A binder for this site on a SUKH-4 immunity protein from Actinomycetes has to cover nonpolar side chains, strand backbone and charged loops at once. Each of these loses contact with water when covered, and each asks for different chemistry in return. None of the binders here has been made or tested, so all structures and effects on binding are predictions.

Target sequence: MDHPLGFALTDESGTRAAAGRTLRLIGHVHSPAEFLIGEDTADATVWVLDVARGELHPLNRDRERTERFLAAFGAYLHDGPPAPAPMVLDARQAAERLALLRAGKVAPRAPARPAVPHRKRLRRLLEALERADPDALAASWWCGSIEQAKDDLL

Starting minibinder: GPRRFRYFLYLVPEEEFDFEELVRDPQKYIEAAEEVYEVEDDVEEVIRIIERAKRRPEVAALIVEIFEEDEEGGRTPAMRILVILRPRRRRR

The predicted pose of the binder on its target:
Amino acid sequence: MDHPLGFALTDESGTRAAAGRTLRLIGHVHSPAEFLIGEDTADATVWVLDVARGELHPLNRDRERTERFLAAFGAYLHDGPPAPAPMVLDARQAAERLALLRAGKVAPRAPARPAVPHRKRLRRLLEALERADPDALAASWWCGSIEQAKDDLL
Amino acid sequence: GPRRFRYFLYLVPEEEFDFEELVRDPQKYIEAAEEVYEVEDDVEEVIRIIERAKRRPEVAALIVEIFEEDEEGGRTPAMRILVILRPRRRRR
């Protein structure tokens, strides 16, 4: 199953000591060389390990709540418009493409399935996150994604 | 009615830049960005920001996310551009 926001959860595949905790590894974010997801063996809390810096960022009270967060973000993304595929351009090409977009000379996106309005999608997301793990809303790895959702940027 | 766009420009430092990784996972760079510009319906300002960034050797790329806005402030993704500023990375 594909997870949103670059997450990949796996079966347990070893342990790693970091910042005074022993983590049972359960996945990664973006790349396993950069961000590992681990479950503290002592208290079951879930963390992201920034491999290069040796720093821990909190995720959730336990793995089940991390999975609930991923499901809530998945629903939020599914109910919204799909992200466009990126174009790779140099500065001159980018300026030309931007001018064409502004002038209405670039084809509009094909209509997607009906999208749920952003306010409703956001309300559903925030209610699901609060129900699952309210402490994670204040200071966690999720805070950047929550802020992007609030700004209708996800 | 006239189309209204909102632009977000995320700068990618040379020290953090990897072309293949940027193309594969631009969200990682968006999440890590420390220098971000938000521009409301002013494509000329977006172009000026790109041109200024091109002159800065410490900046390797920008991610430009473009949204079309409706009257209620709802945003629909319109375009995503990865602007590569340093040609030598594209040649490797």

In the starting model, the binder's fourth strand pairs with the target strand running from Met87 to Leu89. Other binder residues meet the target helix bearing Leu98 and Leu101, the loop around His30, and the tail around Leu153. Each candidate is compared with its parent, the best design so far. Substitutions are always in the binder.

## Candidate 1: Glu68Asp and Met79Ala

Glu68Asp with Met79Ala leaves predicted binding about the same. In the fourth strand, Met79 lies against target Met87 and Leu101, which alanine only grazes. Position 68, in the third strand, goes from no lasting contact to brushing target Pro108. The methionine's bulk seems dispensable in this combination, and the starting design remains the parent.

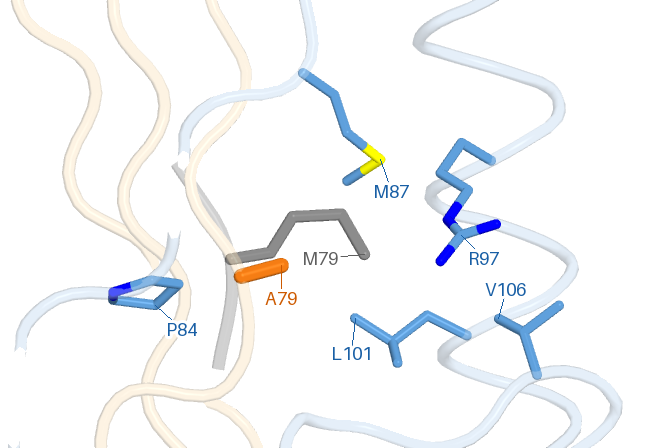
Met79Ala near target Met87 and Leu101, with the old side chain gray, the new one orange and target residues blue. Each close-up shows one of several predicted models, with close polar atoms joined by dashes; only those that persist from model to model count as bonds in the text.

## Candidate 2: Asp25Ser

Asp25Ser gives a predicted gain. Asp25, in a loop, hydrogen-bonds to target His30, whereas serine hardly reaches it. That bond may not repay the cost of partly desolvating a carboxylate, particularly with acidic target Glu34 in the same region. Ser25 is carried forward.

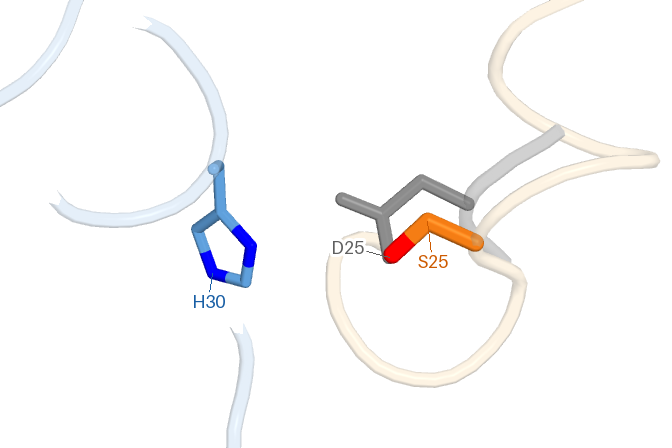
Asp25Ser beside target His30.

## Candidate 3: Ile81His and Leu82Gln

Together, Ile81His and Leu82Gln are predicted to destabilize the complex greatly. In the parent's fourth strand, Ile81 nestles among target Met87, Leu89 and Leu98, while Leu82 covers Pro86 and Val88 and pairs with the target backbone. The variant cannot be placed reliably. Polar groups probably suit these greasy surfaces poorly, though the blame cannot be divided.

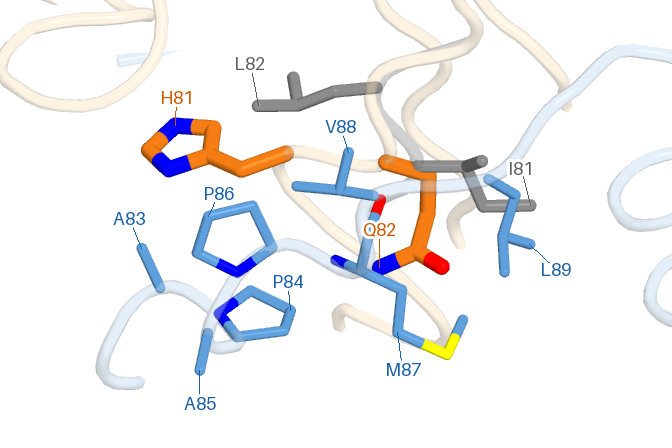
Ile81His and Leu82Gln, overlaid on the parent's pose, along target Pro86 to Leu89.

## Candidate 4: Arg24Met and Arg80Gln

A predicted loss follows Arg24Met and Arg80Gln. Position 24, in the first helix, makes no lasting target contact either way. Gln80 keeps the arginine's contact with target Pro86 and its backbone bond to Met87. The contacts leave the loss unexplained, although removing positive charge could matter.

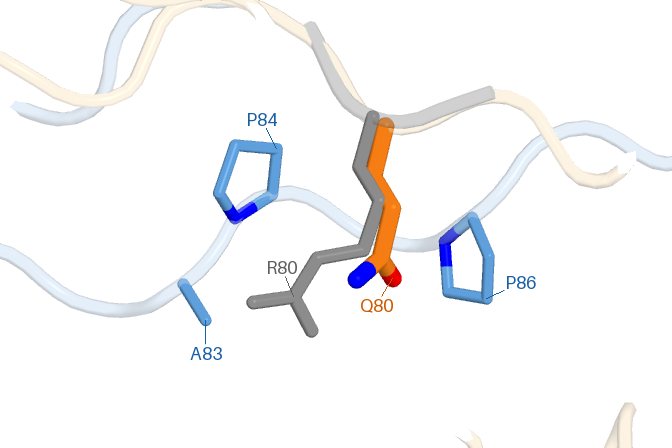
Arg80Gln near target Pro84 and Pro86.

## Candidate 5: Glu31Asp and Leu82Phe

Glu31Asp and Leu82Phe are predicted to stabilize the complex. In the second helix, Glu31 only skims target His30 and Ser145, but the shorter aspartate hydrogen-bonds to His30 and Gln148. Phe82 preserves the strand pairing and offers a broader nonpolar face to target Pro86 and Val88. Either could be responsible, and both enter the parent.

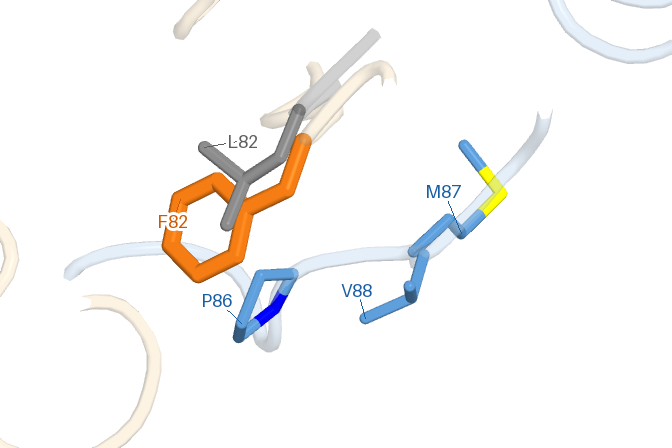
Leu82Phe beside target Pro86, Met87 and Val88.

## Candidate 6: Lys28Asn and Ile66Ala

Combining Lys28Asn with Ile66Ala brings a predicted loss. In the second helix, Asn28 gains a hydrogen bond to target His30 but forfeits the lysine's salt bridge with Glu34. In the third strand, Ala66 scarcely reaches target Leu101, which isoleucine covers. Binder Gln27 and Asp31 also release target Gln148, and new bonds to Val106 and Arg109 evidently do not compensate.

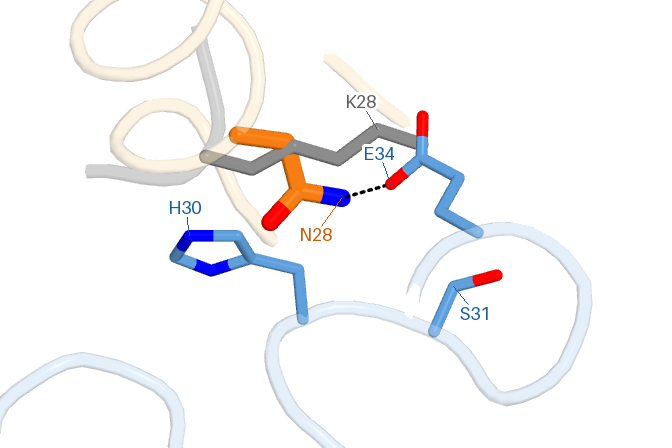
Lys28Asn near target His30, Ser31 and Glu34.

## Candidate 7: Ile81Arg and Phe82Trp

With Ile81Arg and Phe82Trp, the predicted loss is large. The pose shifts: Arg81 leaves the isoleucine's place at target Leu89 and Leu98 for Pro86, while Trp82 gives up its strand pairing and settles among Leu89, Ala94, Arg97, Leu98 and Leu101. Binder Asp31 loses its hydrogen bonds too. Plausibly, the strand slips to keep a charge out of the nonpolar pocket.

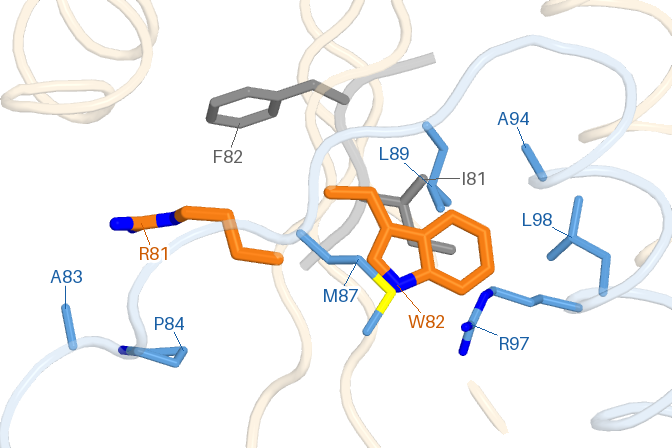
Ile81Arg and Phe82Trp near target Met87, Leu89, Ala94, Arg97 and Leu98.

## Candidate 8: Ile47Met and Arg75Tyr

The pair Ile47Met and Arg75Tyr is predicted to destabilize the complex. In the third helix, Met47 keeps target Leu98 but trades Ala95 for Ala99. In the fourth strand, Tyr75 still meets target Asp152 but lacks the arginine's hydrogen bond to the Asp151 backbone. A cation probably suits this acidic tail better, though the bonds to Gln148 also disappear and neither substitution is isolated.

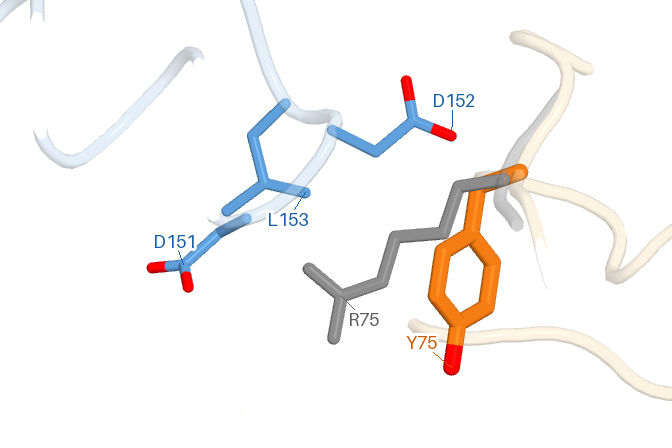
Arg75Tyr beside target Asp151, Asp152 and Leu153.

## Candidate 9: Phe67Trp

Phe67Trp produces a predicted loss. Either ring at this third-strand position rests against target Leu153, but binder Asp31 now loses its bond to Gln148. The larger indole may nudge the neighboring interface out of alignment.

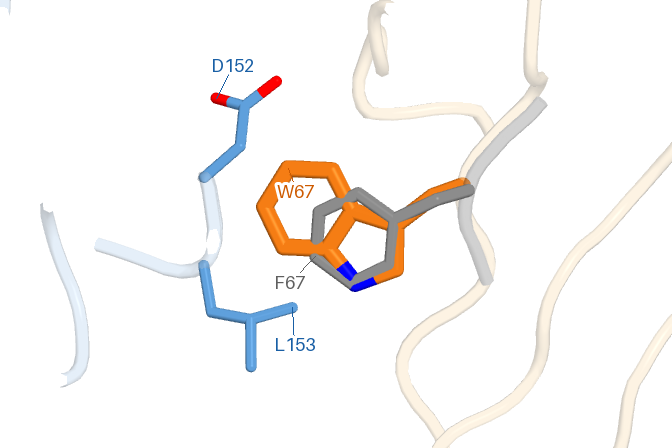
Phe67Trp near target Asp152 and Leu153.

## Candidate 10: Phe8Ile and Gln27Glu

Phe8Ile plus Gln27Glu is predicted to destabilize the complex severely. Ile8, in the first strand, maintains contact with target Leu153. In the second helix, Gln27 leans on target His30 and hydrogen-bonds to Gln148; glutamate only brushes His30, and both it and Asp31 lack bonds to Gln148. Replacing an amide donor with a charge close to Asp31 is a plausible cause, but losing the ring at position 8 may contribute.

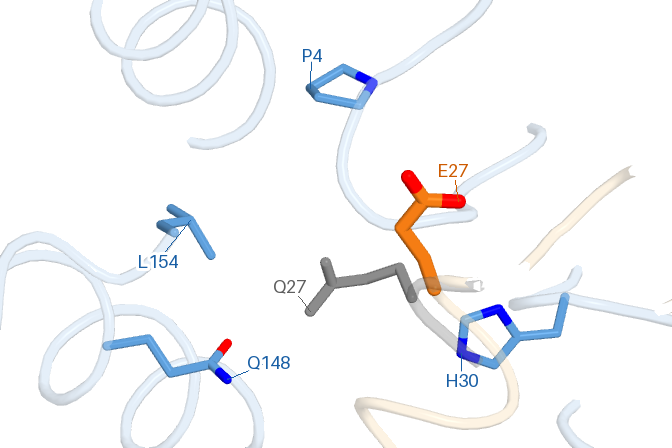
Gln27Glu near target His30, Gln148 and Leu154.

## Candidate 11: Phe17Trp and Ile84Thr

Phe17Trp and Ile84Thr yield a predicted gain. Neither ring at loop position 17 holds a target contact. In the fourth strand, Thr84 gives up the isoleucine's contact with target Val88, keeps the backbone pairing with Leu89, and adds a hydroxyl bond to that residue's backbone. Binder Arg3 and Pro77 also gain bonds to target Val106 and Arg109. The hydroxyl may secure the end of the pairing, though Trp17 could act through the binder's fold. Both are carried forward.

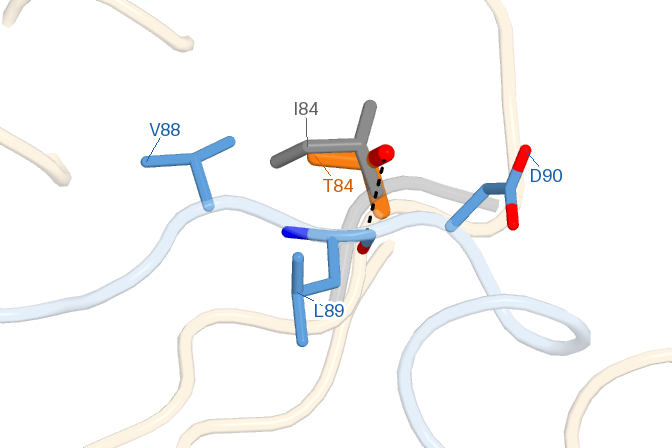
Ile84Thr beside target Val88, Leu89 and Asp90.

## Candidate 12: Phe67Tyr

For Phe67Tyr, the result is a predicted loss. Tyrosine keeps the contact with target Leu153 and adds a hydrogen bond to its backbone, but binder Arg3 and Pro77 lose their bonds to Val106 and Arg109. As with tryptophan, enlarging this side chain seems to disturb contacts elsewhere.

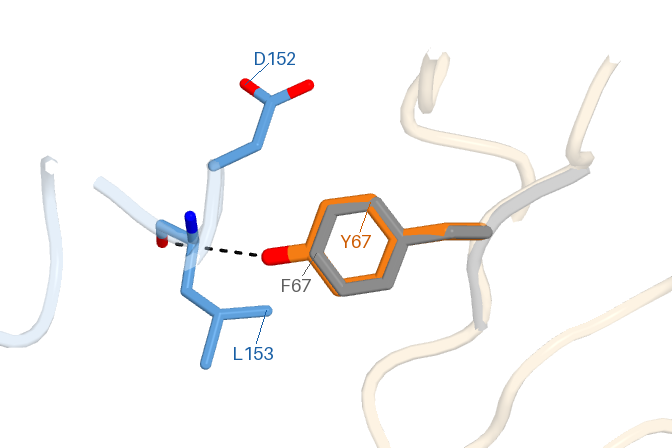
Phe67Tyr near target Asp152 and Leu153.

## Candidate 13: Phe8Tyr

Phe8Tyr is essentially neutral for predicted binding. The ring still sits against target Leu153, although binder Arg75 eases away from Asp152. This position apparently has room for a hydroxyl but no use for it, and the parent keeps Phe8.

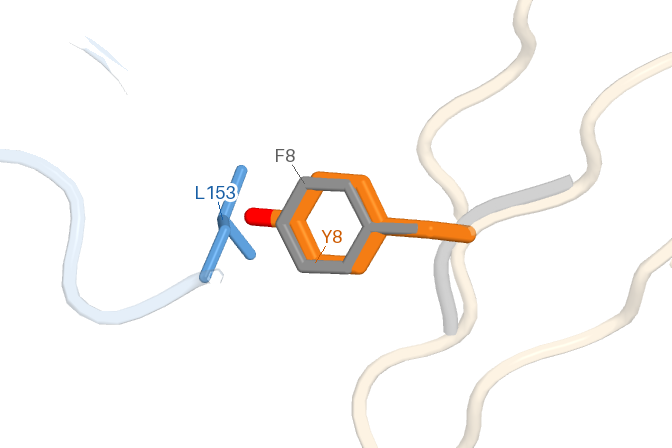
Phe8Tyr beside target Leu153.

## Candidate 14: Ile63Val and Ile66Val

Ile63Val and Ile66Val, both in the third strand, give a predicted loss. Position 63 has no lasting target contact with either residue. Val66 only grazes target Leu98 and Leu101, binder Ile47 leaves Leu98, and the bonds to Val106 and Arg109 go. As with Ala66, a shorter side chain may underfill the space beside the helix, though Val63 could also loosen the binder's own packing.

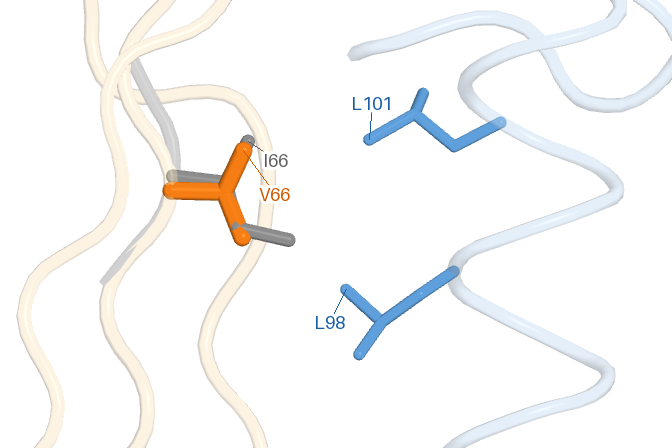
Ile66Val near target Leu98 and Leu101.

## Candidate 15: Ser25Asp and Ile63Val

A large predicted loss accompanies Ser25Asp and Ile63Val. Where serine has no lasting contact, aspartate restores the hydrogen bond to target His30, but binder Asp31 loses Gln148 and Arg3 loses Val106. Position 63 stays clear of the target. The direction agrees with candidate 2, although Val63 may add to the size.

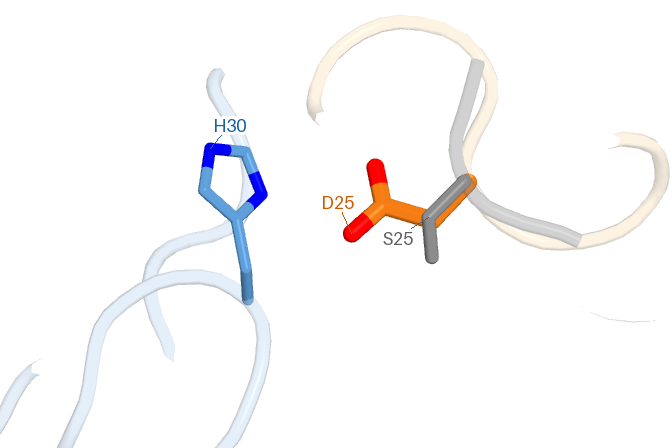
Ser25Asp beside target His30.

## Candidate 16: Arg3Val

Arg3Val is predicted to destabilize the complex. From the binder's N-terminal loop, arginine lies along target Pro108 and hydrogen-bonds to the Val106 backbone. Valine, short and without a side-chain donor, does neither, which probably outweighs the contacts that binder Arg75 gains with the target's tail.

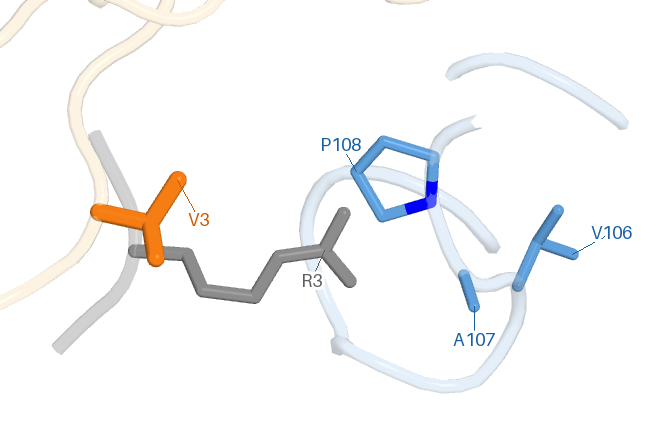
Arg3Val near target Val106, Ala107 and Pro108.

## Candidate 17: Ser25Asp and Val46Ala

Pairing Ser25Asp with Val46Ala leads to a predicted loss. Unlike serine, Asp25 presses against target His30 and hydrogen-bonds to it, while binder Asp31 again loses Gln148 and the bonds to Val106 and Arg109 vanish. Position 46, in the third helix, only skims target Leu98 before and after. Ala46 may contribute, but aspartate at 25 is on the losing side of every comparison with serine.

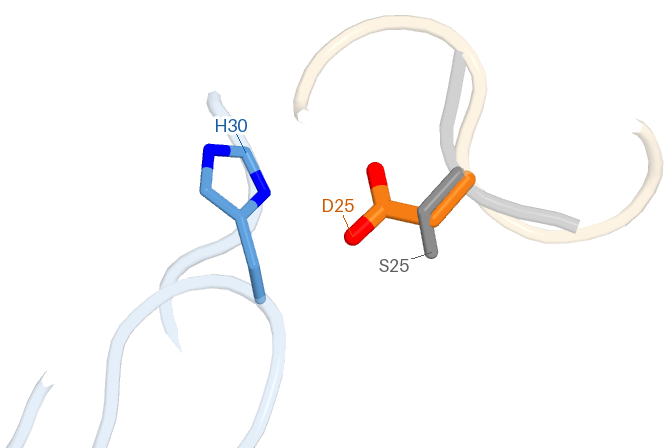
Ser25Asp near target His30.

## What the target asks of a binder

The best design is candidate 11, which carries Phe17Trp, Asp25Ser, Glu31Asp, Leu82Phe and Ile84Thr. It shows a large predicted gain over the start, with a confidently modelled interface.

Final sequence: GPRRFRYFLYLVPEEEWDFEELVRSPQKYIDAAEEVYEVEDDVEEVIRIIERAKRRPEVAALIVEIFEEDEEGGRTPAMRIFVTLRPRRRRR

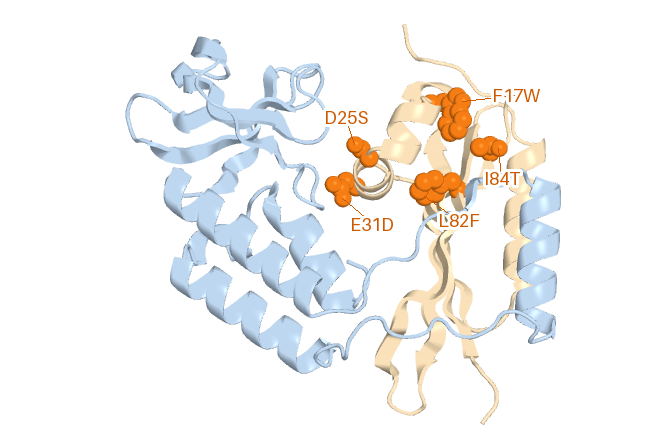
The final complex, with the target pale blue, the binder pale orange and the side chains that differ from the start as orange spheres.

At the center, the predictions favor backbone pairing of binder positions 80, 82 and 84 with target Met87 and Leu89. They favor nonpolar Ile81 and Phe82, a hydroxyl from Thr84, and full-length Ile47 and Ile66 against the target helix. These preferences come from paired substitutions, so individual credit is uncertain.

Around the edge, single substitutions support a long donor, Arg3, for the target's Val106 backbone, a small neutral residue at 25, and phenylalanine at 67 against target Leu153. Position 8 accepts phenylalanine or tyrosine. Paired results also favor Gln27 and Asp31 for target His30 and Gln148, Lys28 for Glu34, and Arg75 for the acidic tail.

The predictions argue against polar or charged side chains at 81, acids at 25 or 27, shortening 66 and enlarging 67. They also warn against judging a substitution by its new hydrogen bond alone, since Asp25 and Tyr67 each make one and still lower predicted binding.